Engineer: The starting design is a 71-residue minibinder against the oxidative damage protection protein from Acidobacteriota.

The target sequence, possibly one domain of the protein, is: MPITCRRCGTVSEPMPAPPMPGSLGEKVQQSVCGPCWQEWLRMQVMIINEYRLSLADPQTRTILTQHMEEFLHLKP

The binder starts as: MSIREKLQRVLRKFSPEHKVQVYIFFEAFLEDSDDSPDTVRRKLKHLVKSFSPEEARLALSLLEEAIRERQ

Predicted starting complex, target first:
Amino acid sequence: MPITCRRCGTVSEPMPAPPMPGSLGEKVQQSVCGPCWQEWLRMQVMIINEYRLSLADPQTRTILTQHMEEFLHLKP
Amino acid sequence: MSIREKLQRVLRKFSPEHKVQVYIFFEAFLEDSDDSPDTVRRKLKHLVKSFSPEEARLALSLLEEAIRERQ
Repeated sequence: MPITCRRCGTVSEPMPAPPMPGSLGEKVQQSVCGPCWQEWLRMQVMIINEYRLSLADPQTRTILTQHMEEFLHLKP
Repeated sequence: MSIREKLQRVLRKFSPEHKVQVYIFFEAFLEDSDDSPDTVRRKLKHLVKSFSPEEARLALSLLEEAIRERQ
């Protein structure tokens, strides 16, 4: 069933699988097109470098998720 | 050695973009996912489809360890 991407508005088929486990992965799959997800993946690396986030710190996932929701327009 | 410690060691073998995707995947699995083992295996297989064979093998192997420890 096609989705309307919340970031770019393009109508497309959803990504074939959620990009991570759990309800957040399902939300992304049903809300965001593949191209915008790929833009987020590139932005994510830049955010880690700019903010000097450590992947050894569990808080890094929380920070990245907040930025993801802003970038992809996933906040209510 | 905990799964999170093993994750940190394995991440050193990944390209920068793949490293972050694997990190997010495993942290989501460890913290609050109630996906079944078969569901999480399927999701990771899709994620690593574009990765090198070594990267895919390392990620999938770590997942099997993490599933065992969860049970």

How does it sit?

Analyst: The binder's second helix supplies most of the interface. Its V20, Q21 and I24 lie against the target's helices, F25 and A28 cover the target loop at M20 and P21, and E31 and D32 form salt bridges with target R61. The first helix reaches target L55 and A56, and the third lies along target A17, P18 and P21. These structures and every effect on binding are a prediction model's judgments, not measurements.

Engineer: Call the best design so far the parent. One mutant combines E17K and E27K, where the glutamates touch target V45 and R61, respectively. True or false: this boosts predicted affinity.

Analyst: False; predicted affinity drops sharply, and no reliable bound arrangement emerges. Lysines may be unwelcome near target R42 and R61, but neither edit is isolated.

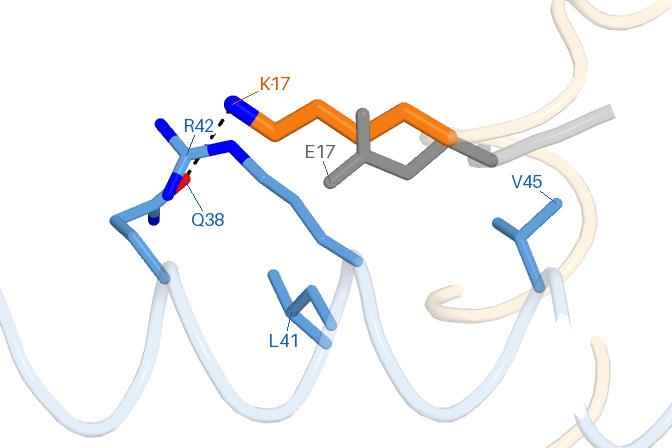
E17K is shown with target L41, R42 and V45, with the old side chain gray, the new one orange and target residues blue. Here and below, any dashes link polar atoms that lie close in one sampled model; the text goes by what most predictions agree on, which may be fewer bonds.

Engineer: Binder Q8 hydrogen-bonds to the backbone of target L55 and touches A56, while binder V40 rests on target P21. Would Q8I with V40L tighten or loosen the modelled grip?

Analyst: Loosen it. I8 lies against target L55 and A56, L40 still meets P21, and contacts along the binder's second helix shift. The hydrogen bond is gone, but the cost could also come from fitting a branched isoleucine or a larger leucine.

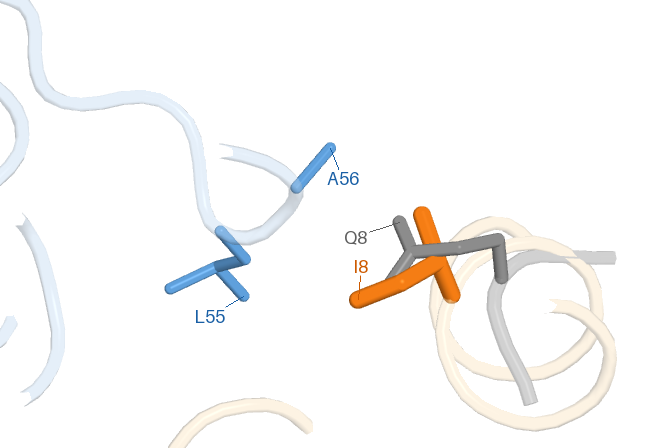
Q8I is shown beside target L55 and A56.

Engineer: Binder A28 sits on target M20 and P21. What's the predicted effect of A28S on binding?

Analyst: Neutral, so the parent stays. Serine keeps target P21 but loses M20, and binder S33 comes off P21. A small polar side chain seems tolerable here.

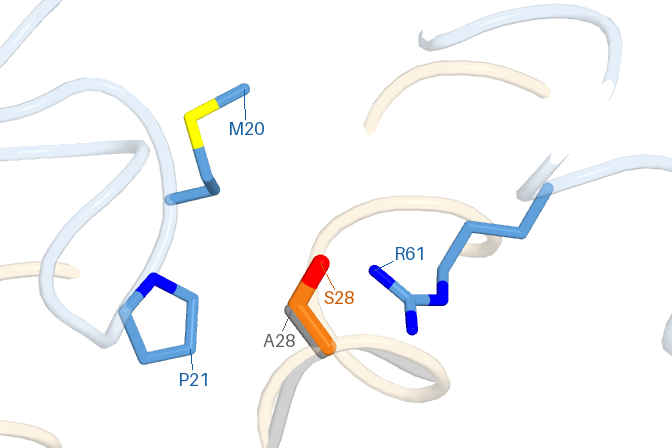
A28S is shown with target M20, P21 and R61.

Engineer: Does E17L with A28Y weaken or strengthen predicted binding? It replaces the glutamate on target V45 and that same alanine on M20 and P21.

Analyst: Weakens it greatly. L17 moves to target L41, while Y28 reaches target M20, P21, L24 and R61 and hydrogen-bonds to T65. However, binder Y23 loses its packing against R61, and binder V40 leaves P21. The bulky ring may displace its neighbors, though E17L could share the blame. Added contacts need not mean a better fit.

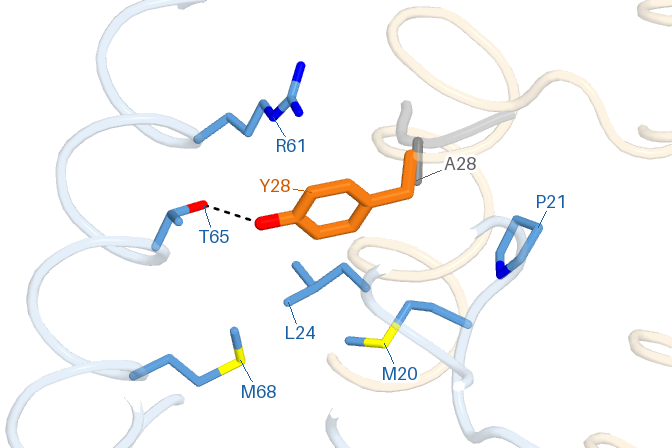
A28Y is shown among target M20, P21, L24, R61 and T65.

Engineer: How does Q8L with R12K compare with the parent in predicted affinity? Q8 meets target L55 and A56, and binder R12 has no consistent partner on the target.

Analyst: It falls short. L8 touches both residues without the hydrogen bond, and K12 finds no lasting contact. Binder E27 gains a salt bridge to target R61, but binder Y23 and I24 lose packing against target T60, R61 and L64. Either edit might be unsettling the second helix.

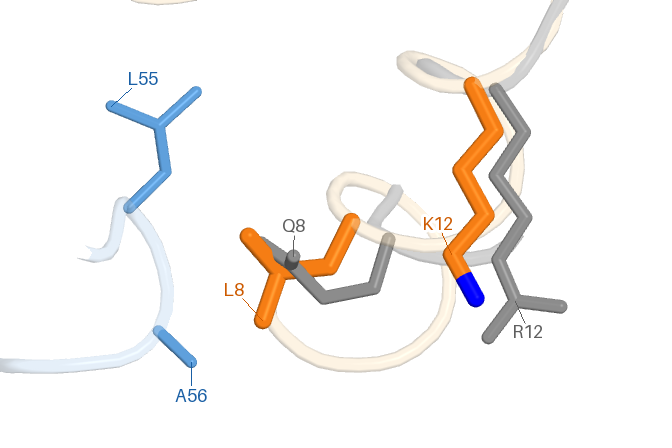
Q8L and R12K are shown with target L55 and A56.

Engineer: Now Q8L, again beside target L55 and A56, comes with F14M, at a binder loop residue with no regular target contact. True or false: expected affinity rises.

Analyst: False; it is predicted to stay about level, and neither edit is kept. L8 again touches L55 and A56, and M14 stays out of the interface. The glutamine's hydrogen bond therefore looks dispensable, unless M14 compensates. That casts some suspicion on R12K in the previous mutant.

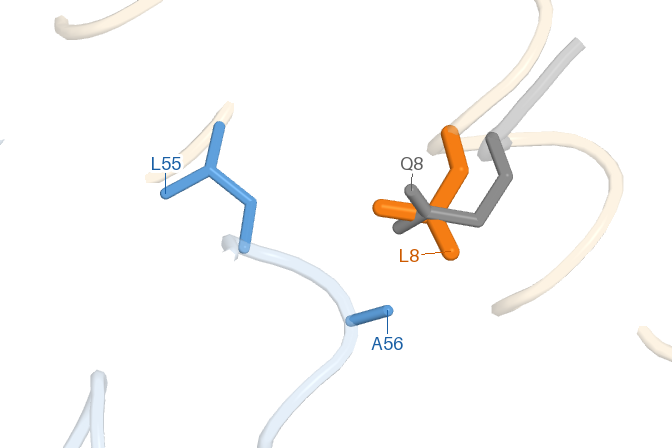
Q8L is shown beside target L55 and A56.

Engineer: Binder E27 lies against target R61. Would E27M tighten or loosen the modelled grip?

Analyst: Tighten it, and this mutant becomes the parent. M27 also lies against R61, so the contacts alone don't explain the gain. The glutamate makes no steady salt bridge in the starting design, and methionine may suit the arginine's hydrocarbon stem while costing less to shield from water.

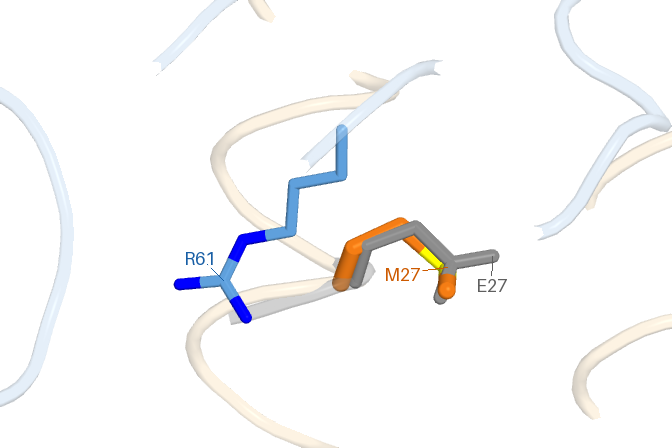
E27M is shown beside target R61.

Engineer: On that parent, Q8D and E31K replace the glutamine at target L55 and A56 and a salt bridge partner of target R61. What's the predicted effect?

Analyst: Negative, strongly so. D8 loses steady contact, K31 only grazes R61, and binder Y23 loses its hydrogen bond to the R61 backbone. Reversing a charge beside the arginine is a plausible cause, though both edits may contribute.

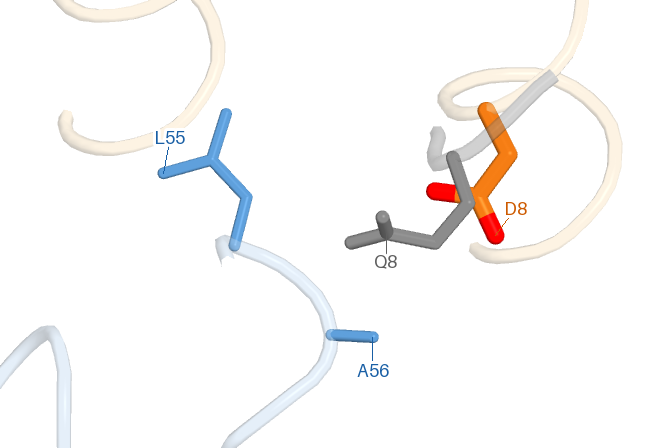
Q8D is shown with target L55 and A56.

Engineer: Binder E17 touches target V45, and binder F25 covers target M20 and P21. Does E17M with F25V weaken or strengthen computed binding?

Analyst: Weakens it severely, leaving no trustworthy pose. Valine is probably too short to replace an aromatic ring against methionine and proline, but the effect of E17M can't be separated out.

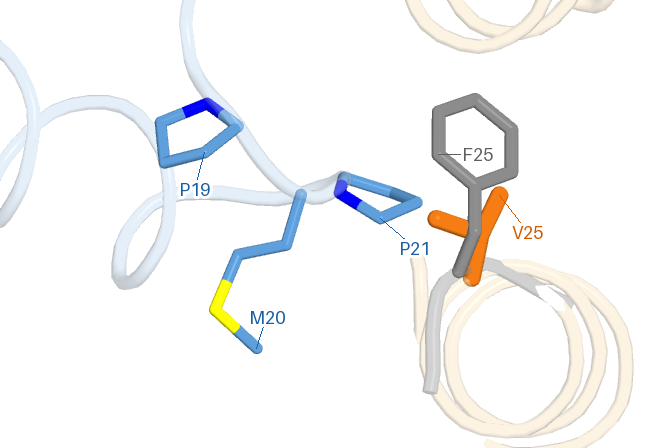
F25V is shown with target P19, M20 and P21.

Engineer: How does Q8D alone, replacing the glutamine at target L55 and A56, compare with the parent in predicted affinity?

Analyst: It falls short, though less badly than with E31K. D8 again has no stable partner, and binder D35 loses its hydrogen bond to target G22. Aspartate can neither donate a hydrogen bond like glutamine nor offer leucine's nonpolar surface, which may explain the loss.

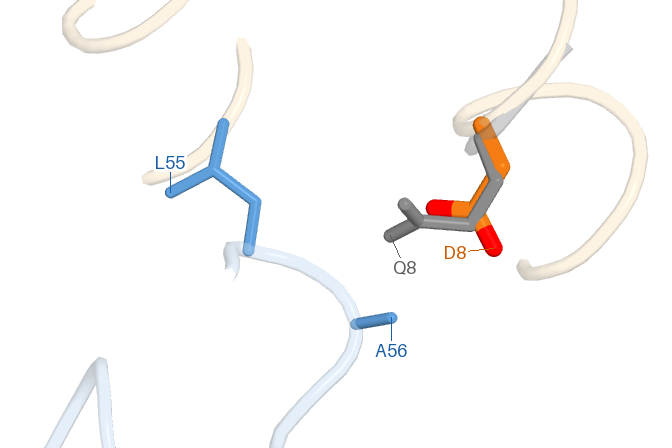
Q8D is shown beside target L55 and A56.

Engineer: Binder K19 leans on target L55, and binder Q21 on target L41. True or false: K19I with Q21F boosts predicted affinity.

Analyst: False; predicted affinity falls steeply, and the binder can't be placed with confidence. Both target partners are hydrophobic, but a branched side chain or a large ring may not fit where a flexible one does. Which edit matters is unresolved.

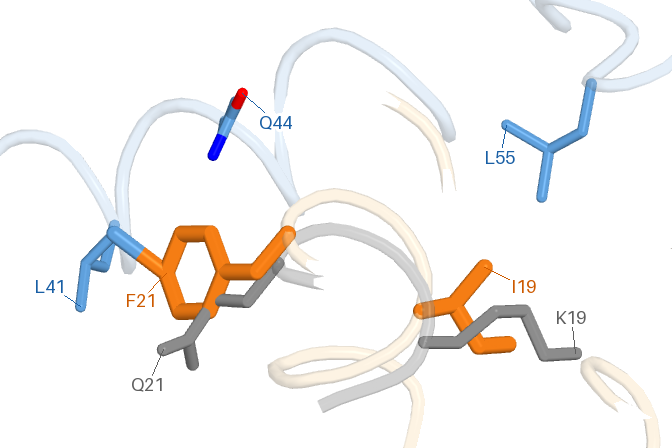
K19I and Q21F are shown with target L41, Q44 and L55.

Engineer: Binder F25 and A28 share target M20 and P21. Would F25R with A28L tighten or loosen the modelled grip?

Analyst: Loosen it drastically, with no dependable pose to inspect. The pair puts a charge against a nonpolar patch and adds bulk where a small residue sits. Either could spoil the fit.

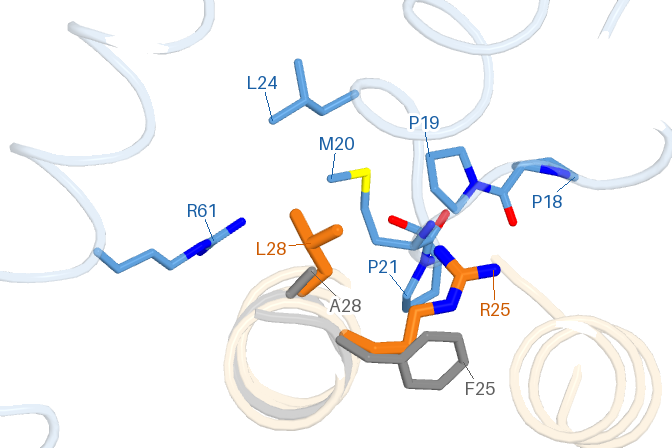
F25R and A28L are overlaid on the parent's pose, with target M20, P21, L24 and R61.

Engineer: Binder K43 touches target P18 and forms a salt bridge with target E26. What's the predicted effect of K43R?

Analyst: Negative. R43 keeps P18 but lacks the salt bridge, and binder D35 and V40 lose their packing against target P21. The charge is unchanged, so arginine's broader tip probably fits this loop less well.

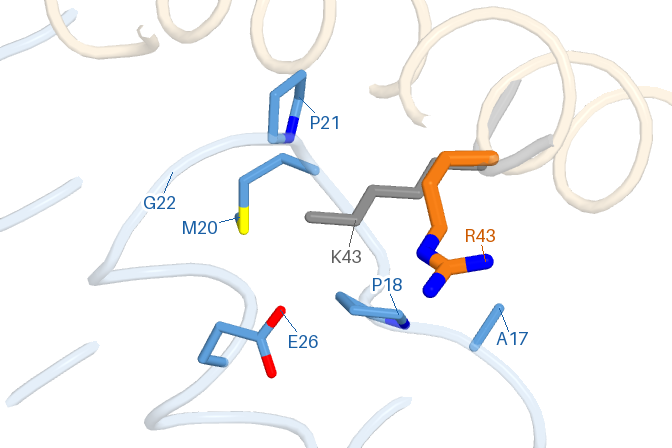
K43R is shown with target P18, P21 and E26.

Engineer: Binder Y23 nestles against target L55, T60 and R61 and hydrogen-bonds to the R61 backbone. Does Y23I weaken or strengthen expected binding?

Analyst: Weakens it greatly; this edit alone leaves the complex without a convincing pose. Isoleucine lacks both the ring's reach and its hydroxyl, which suggests the tyrosine is an anchor.

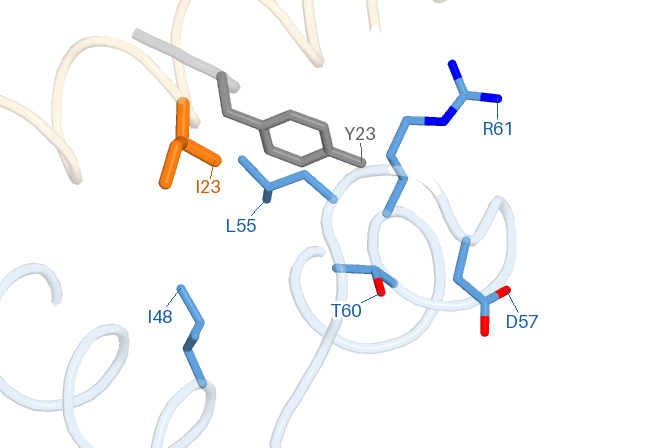
Y23I is shown among target I48, L55, T60 and R61.

Engineer: Binder E31 has that salt bridge to target R61. How does E31I compare with the parent in predicted affinity?

Analyst: It falls far short. I31 hardly reaches R61, and binder A28 loses target M20. Merely removing the charge is costly, so the salt bridge likely matters, in keeping with the mutant carrying E31K.

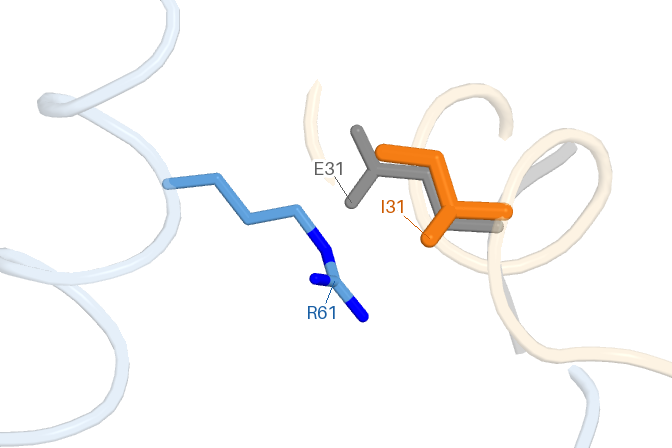
E31I is shown beside target R61.

Engineer: In this parent, binder H46 rests on target P16 and A17. True or false: H46Y raises computed affinity.

Analyst: False; computed affinity stays about level, and histidine is retained. Tyrosine touches the same residues, so either ring seems to serve.

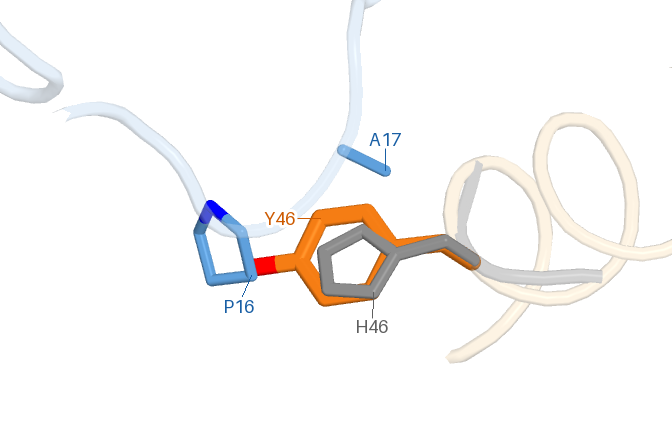
H46Y is shown with target P16 and A17.

Engineer: Binder E17 touches target V45, while S50, in a binder loop, has no persistent target contact. Would E17I with S50E tighten or loosen the modelled grip?

Analyst: Tighten it, and both edits are kept. I17 settles against target L41 and R42, while E50 makes no steady contact. Binder P16 takes up target V45, and binder Q8 adds a hydrogen bond to the target A56 backbone, although binder V20 and Y23 give up some packing. Isoleucine may suit that helix surface, but the leucine and methionine mutants at 17 fare badly with other partner edits, and E50 could act indirectly. The credit belongs to the pair.

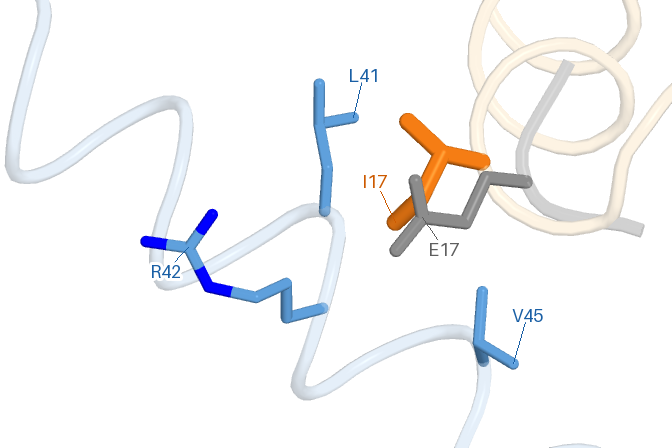
E17I is shown with target L41, R42 and V45.

Engineer: Which design is best overall?

Analyst: The one carrying E17I, E27M and S50E. It is predicted to bind better than the start, with a confidently modelled interface.

Its sequence is: MSIREKLQRVLRKFSPIHKVQVYIFFMAFLEDSDDSPDTVRRKLKHLVKEFSPEEARLALSLLEEAIRERQ

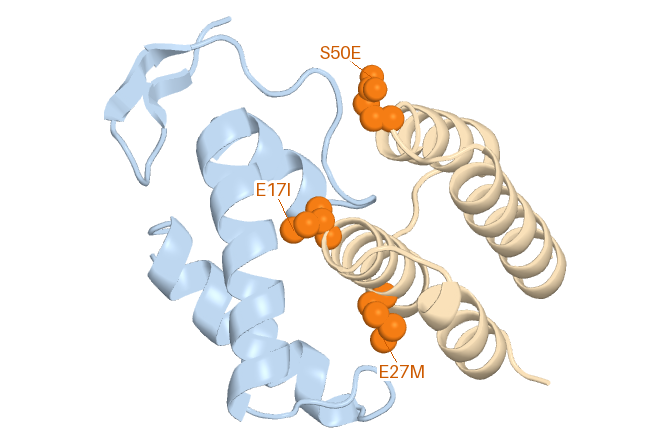
The whole final complex is shown with the target pale blue, the binder pale orange and the side chains of E17I, E27M and S50E as orange spheres.

Engineer: What does this target want from a binder?

Analyst: The predictions favor a helix that engages target R61 in several ways: tyrosine at binder position 23 for its backbone and nearby L55, methionine at 27 alongside it, and glutamate at 31 for its charge. Single edits support each of these. Binder D32 adds a salt bridge, and V20 and I24 add nonpolar packing, though none of those is varied.

At the target's M20 and P21, they favor phenylalanine at binder position 25 and a small residue at 28, although the evidence against alternatives comes from paired edits. Around the edges, they favor glutamine over aspartate at 8, lysine over arginine at 43, and isoleucine at 17 together with glutamate at 50. Position 46 accepts histidine or tyrosine.

They argue against losing the ring at 23 or the acid at 31, placing lysines at both 17 and 27, and combining isoleucine at 19 with phenylalanine at 21. Added hydrophobic bulk appears useful only where its shape fits.